The target is the sulfhydryl light chain from Lophotrochozoa.

Target sequence: MSKLSKEEIEEAKEVFELFDFWDGRDAEVDASKIGDVIRCVGLNPTLEIVKKNGGTDKMGEKSYKFEEFLPIHETIMNTLEQGTFADYMEAFKTFDREGQGYISGAELRHLLSSLGERLNDDQVDEIIRNTDLQEDLEGNVKYEEFIKKVMAGPYPD

Starting binder: SKQVKRAYRHLKVAFYRLRDIELRGGSSEEYEEELEEAEENFEEMAEDFIQALKDNGIDLPGLNTPESLYRYLMLRAFIIDLASQ

The predicted pose of the binder on its target:
């Protein structure tokens, strides 16, 4: 079981204070936003992991002081060390009915453009170009590689 | 590099602030001003990150504008949401 380093605590405090600054400076951050705080400091918890550890779906239900947030952050950090990438792989398996590790490029584009009203077709095409996503000769994408490229981020931290 | 790591951290903060405002929605003059401020802050943080990459000899083709960085971070947010159980 790992503890947050002094540097990690300082980085988390910087982020926490920026969220507090924008949310009314009451020295607390809403529980619906703690996942985003953690994602700003180099971790990528799923929404479910955050919710299991004190996050909420709706704003206004609960908030945390920094001292209350740190143990939550640490618990999530230790939870992620045990299998974060596997969670992302499992999500894509629901679209890989044959279990081959592939999703068609057309299905990937449909998924990206239709879920959450987030991206139009042109934005999806640009993302695919910008991530240098490789479709094989049959138009299929190995989604493990896609997830790795996207989760690595523009800069590893 | 500490410079790049901190710039990326600040870019992510600006992104989540902007997304929170966008998802809340509104039509008041106060909302529109808040949204504009968040968009300007994101652009500034994105330009700082791009400059930090240049200062450190890092080249990210296709991710060299505020708009491309926003879309990349949106894709990351989507994947995280998709992985919910």

Every structure and binding outcome here comes from prediction, not from measurement.

## Round 1: positions 12 and 13

K12→T/V13→M leaves the binder's predicted hold on the target far looser. In the binder's first helix, K12 hydrogen-bonds to the backbone of target R39 and forms a salt bridge with target D157. The short, uncharged threonine keeps only a contact with target C40. Methionine retains the V15, L18 and C40 contacts in the target's hydrophobic patch but loses F19. Either substitution could be responsible, and the starting design remains the parent.

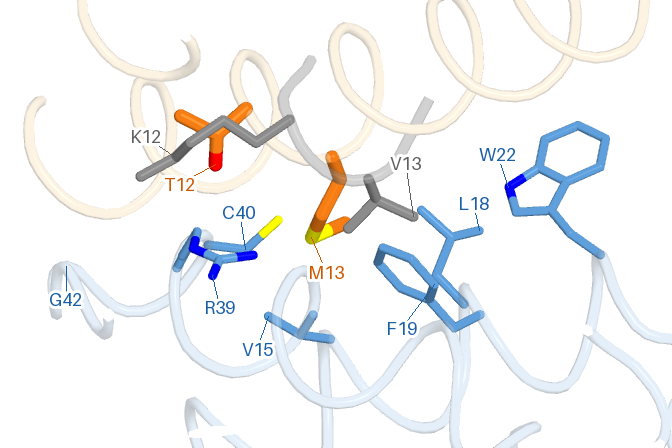
K12→T/V13→M near target V15, L18, F19, R39 and C40, with old side chains gray, new ones orange and target residues blue. Each close-up shows one of several predicted models, with close polar atoms joined by dashes; some don't hold up in repeat predictions, and the text doesn't count them.

## Round 2: positions 9 and 49

Were the binder to take on R9→L/F49→Y, the predicted result would be a large loss of binding. R9, in the first helix, forms salt bridges with target E11 and E14; leucine trades these for nonpolar contact with target V15 and V41. In the second helix, F49 rests against target P154 and Y155, which tyrosine only grazes. Lost charge pairing is a plausible cause, though weaker ring packing may contribute. Neither substitution is kept.

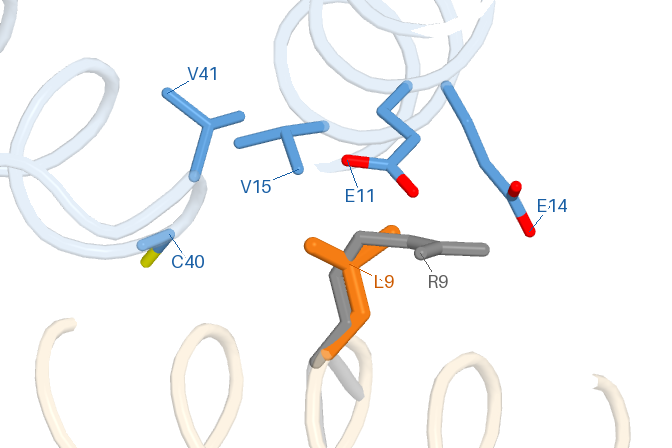
R9→L beside target E11, E14, V15 and V41.

## Round 3: positions 17 and 83

R17→V/A83→F is flagged as probably neutral for predicted affinity. Valine keeps the first helix's contact with target W22 and adds F19. In the binder's tail, phenylalanine extends beyond target Y88 to A91 and F92. Meanwhile, binder Y72 loses hydrogen bonds to the target backbone, which may offset the added packing. The parent stands.

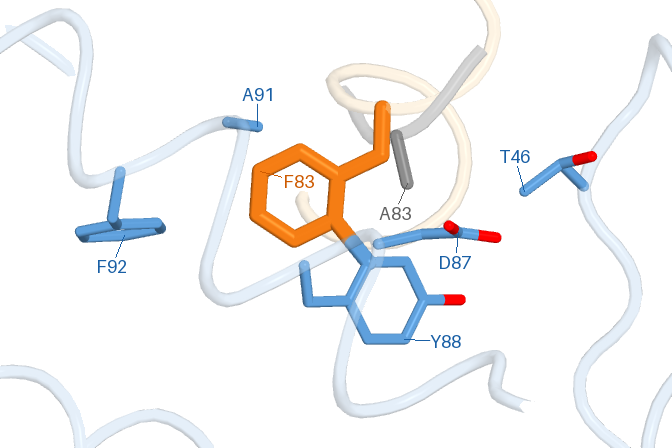
A83→F beside target Y88, A91 and F92.

## Round 4: positions 14 and 75

A14→F/L75→I tightens the predicted hold relative to the parent. A14, in the first helix, has no consistent target contact, whereas phenylalanine reaches target W22. In the third helix, isoleucine keeps leucine's contacts with target I127, F146 and V150 and adds L112 and L119. Both changes plausibly bury more hydrophobic surface, but their contributions cannot be separated. The pair is carried forward.

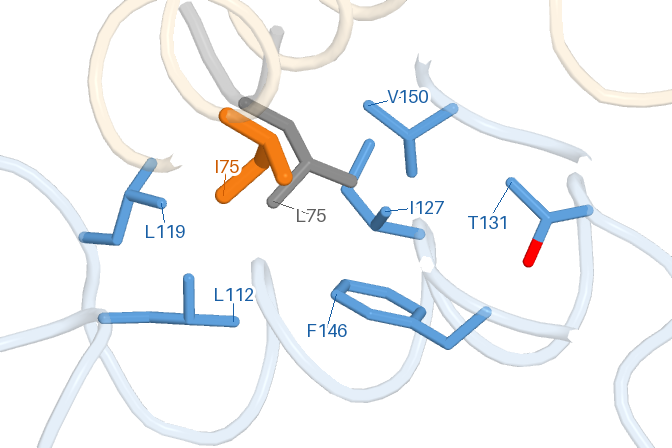
L75→I among target L112, L119, I127, F146 and V150.

## Round 5: positions 71 and 82

With R71→L/L82→N, modelled binding improves. Both sites lie in the third helix. R71 forms a salt bridge with target E126, but also lies against nonpolar L119 and I127. Leucine gives up the bridge, keeps those two neighbors and adds target L115 and V124, suggesting that this site suits a hydrophobic side chain. Asparagine at 82 retains target A91 and loses F92, which offers no obvious reason for a gain. Both substitutions enter the parent.

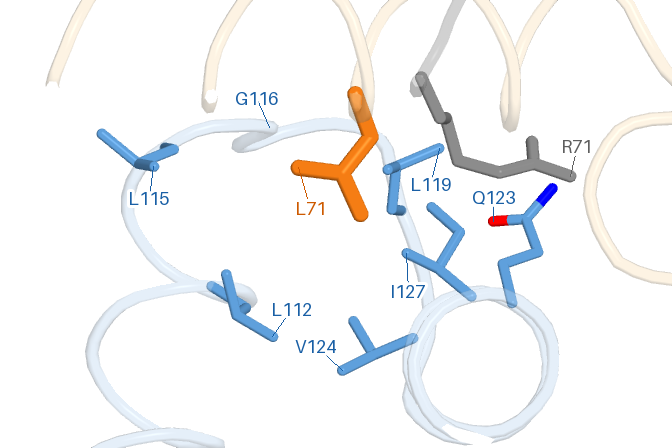
R71→L among target L115, L119, V124 and I127.

## Round 6: position 74

M74→L registers as making little difference to predicted affinity. Methionine, in the third helix, only brushes target L115, while leucine packs against it. Firming up this one contact appears to be insufficient, and the parent keeps M74.

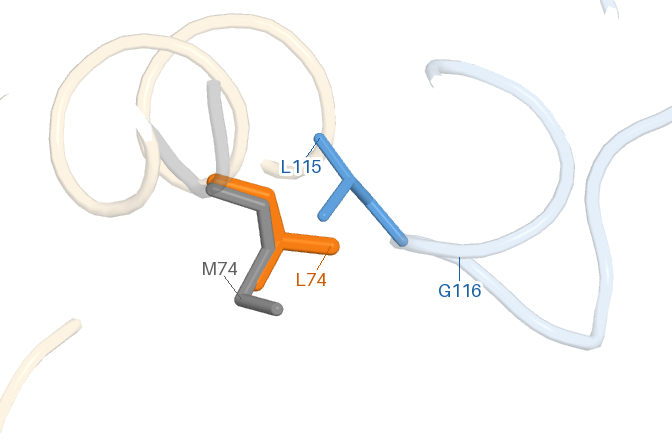
M74→L beside target L115 and G116.

## Round 7: positions 67 and 71

E67→A/L71→M leaves the predicted hold about where it was. In the third helix, alanine loses glutamate's contact with target L119 and scarcely reaches Q123. Methionine keeps target L115 and L119 but not V124 or I127. Position 71 therefore seems to tolerate another nonpolar side chain, even with less extensive contact. Neither change is adopted.

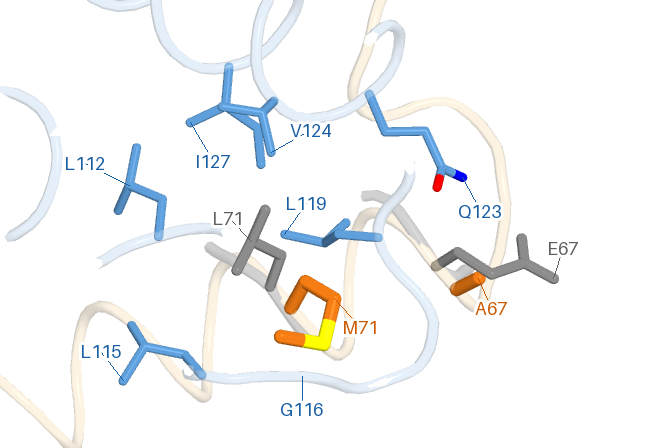
E67→A/L71→M near target L115, L119, Q123, V124 and I127.

## Round 8: position 76

Give the binder R76→Q, and the prediction is improved binding. This third-helix arginine hydrogen-bonds to target N44 and the backbone of R39. Glutamine instead bonds to the backbone of target V150 and packs against V150 and M151. Binder K12 also gains a hydrogen bond to the target's R39 backbone.

A shorter, neutral side chain may fit better here, and it removes a positive charge from near target R39. Because this substitution is made alone, the gain can be assigned to it. Q76 joins the parent.

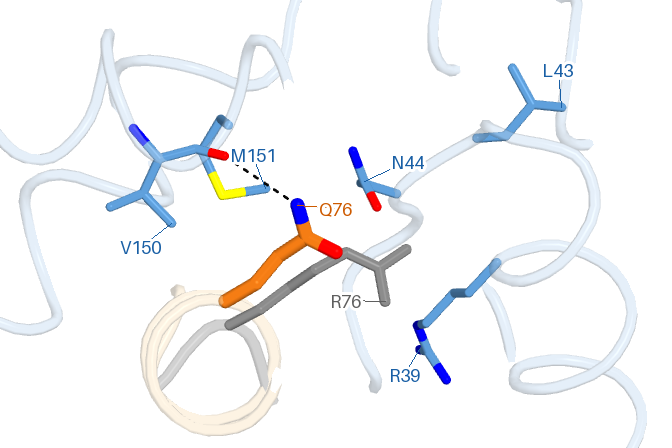
R76→Q among target R39, N44, V150 and M151.

## Round 9: positions 14 and 16

The call on F14→Y/Y16→W is no real change in predicted affinity. Both first-helix sites keep their partners: target W22 for position 14, and target D36 and R39 for position 16. The added hydroxyl and larger ring system find no new ones, so the parent is retained.

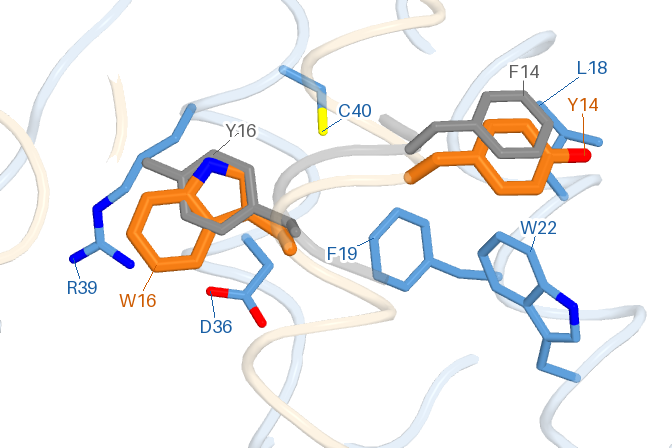
F14→Y/Y16→W near target W22, D36 and R39.

## Round 10: position 85

Q85→M leaves the modelled grip much the same. The binder's terminal glutamine hydrogen-bonds to target T46 and touches E48 and I49; methionine keeps only E48. Losing these contacts without a clear penalty suggests that this side chain contributes little. Q85 stays.

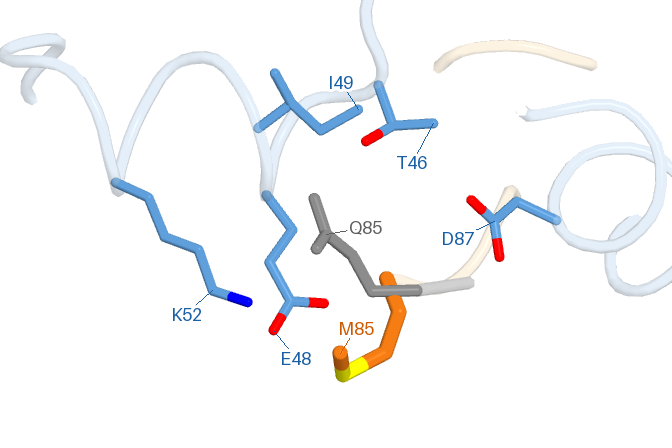
Q85→M near target T46, E48 and I49.

## Round 11: positions 20 and 67

If the binder takes on D20→I/E67→K, predicted binding is essentially unchanged. Isoleucine replaces the first helix's salt bridge to target K33 with simple packing. E67 has no steady contact in this parent, while lysine hydrogen-bonds to the backbone of target R118 and touches Q123. The changes may cancel, or both may be minor. The pair is set aside.

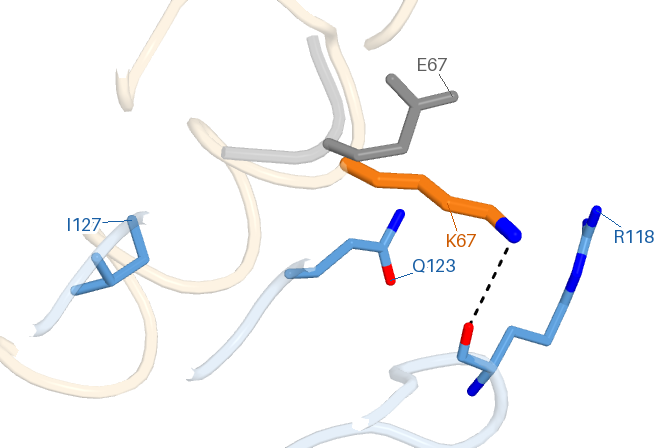
E67→K beside target R118 and Q123.

## Round 12: positions 12 and 13

K12→Q/V13→M comes out as roughly neutral for predicted affinity. Glutamine keeps lysine's hydrogen bond to the backbone of target R39, though not the one to C40. Methionine keeps target V15, L18 and C40 but loses F19 and W22.

Compare round 1, where the same methionine accompanies threonine and the predicted loss is large. The parents differ, but the contrast suggests that position 12 needs a polar side chain long enough to reach the target backbone, and that charge is optional. The parent keeps K12 and V13.

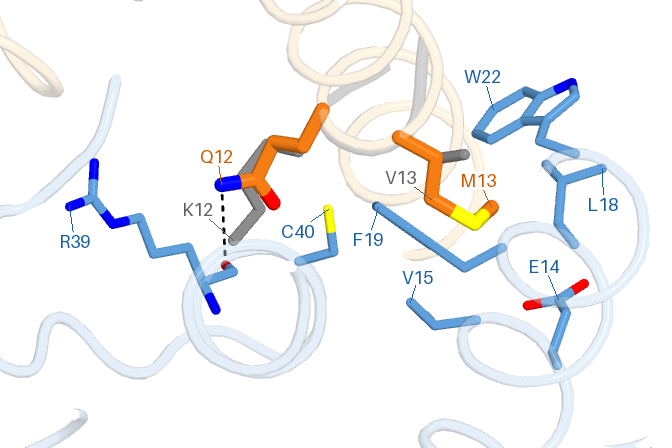
K12→Q/V13→M near target V15, L18, F19, W22, R39 and C40.

## Round 13: position 72

Y72→M loosens the predicted hold on the target. This third-helix tyrosine packs against target V150, G153 and P154 and hydrogen-bonds to the backbones of V150 and G153. Methionine retains only the G153 contact, and binder L60 and L63 also lose contacts with the target's tail. The ring and hydroxyl disappear together, so this round cannot say which matters more. Y72 remains.

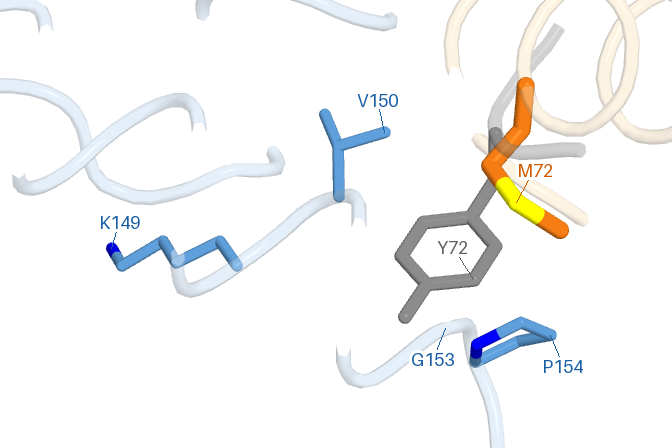
Y72→M beside target V150, G153 and P154.

## Round 14: positions 60 and 72

Were the binder to carry L60→I/Y72→F, no appreciable change in binding would be expected. In the loop before the third helix, isoleucine keeps target Y155 but loses P154. Phenylalanine lacks tyrosine's hydrogen bonds yet preserves its packing against target V150, G153 and P154. Read alongside round 13, this suggests that the ring matters more than the hydroxyl, although L60→I complicates the comparison. The parent is unchanged.

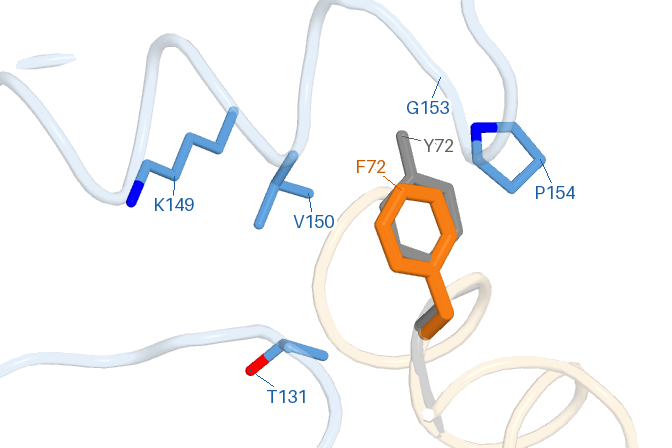
Y72→F beside target V150, G153 and P154.

## Round 15: positions 2 and 14

K2→L/F14→L is flagged as having little effect on predicted affinity. At the start of the first helix, K2 has no lasting target contact, and leucine hardly reaches target E7. Leucine at 14 still packs against target W22, so that contact apparently does not require an aromatic ring. Neither substitution is kept.

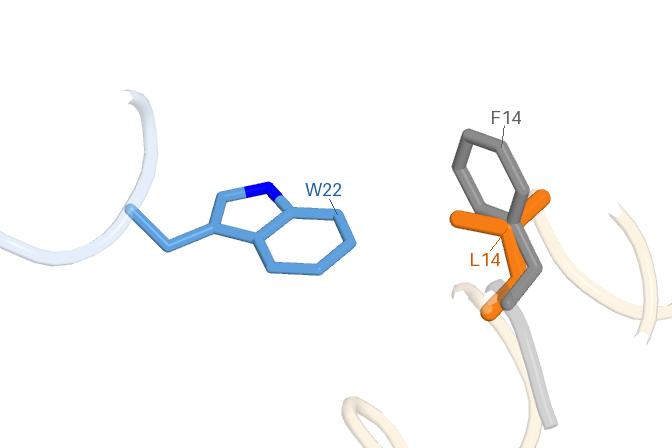
F14→L beside target W22.

## The resulting design

The best design is the one from round 8, carrying A14→F/R71→L/L75→I/R76→Q/L82→N. Its predicted binding is far better than that of the starting design, and its interface is modelled with confidence.

Final binder: SKQVKRAYRHLKVFFYRLRDIELRGGSSEEYEEELEEAEENFEEMAEDFIQALKDNGIDLPGLNTPESLYLYLMIQAFIIDNASQ

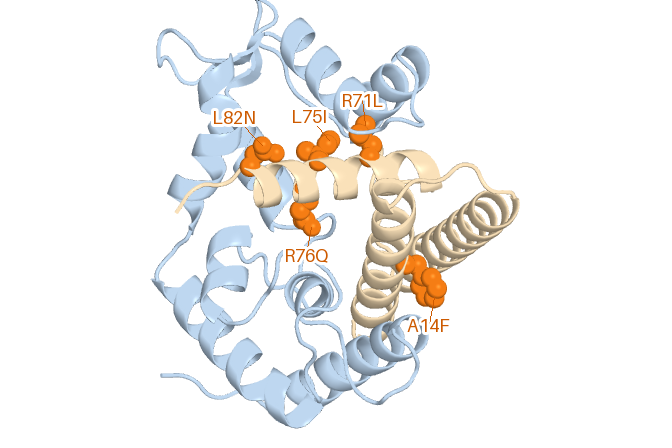
The whole final complex, with the target pale blue, the binder pale orange and side chains that differ from the start shown as orange spheres.

## What this target wants

The predictions favor a first helix that combines polar anchors with hydrophobic packing. Keep arginine at binder position 9 facing target E11 and E14, and lysine or glutamine at 12 to reach the target's R39 backbone. Position 13 takes valine or methionine against target V15, L18 and C40. At 14, phenylalanine, tyrosine and leucine all reach target W22.

Along the third helix, the predictions favor nonpolar side chains at 71 and 75, facing the target surface around L112, L119, I127 and F146. Binder F78 and I79 extend this packing, though neither is varied here. Position 72 appears to need an aromatic ring against target V150, G153 and P154, and position 76 does better with glutamine than with arginine.

Avoid methionine at 72, and treat threonine at 12, leucine at 9 and tyrosine at 49 with caution, since each belongs to a pair with a large predicted loss. The changes tried at binder positions 2, 16, 17, 20, 60, 67, 74, 83 and 85 bring no clear predicted benefit, even where they add contacts.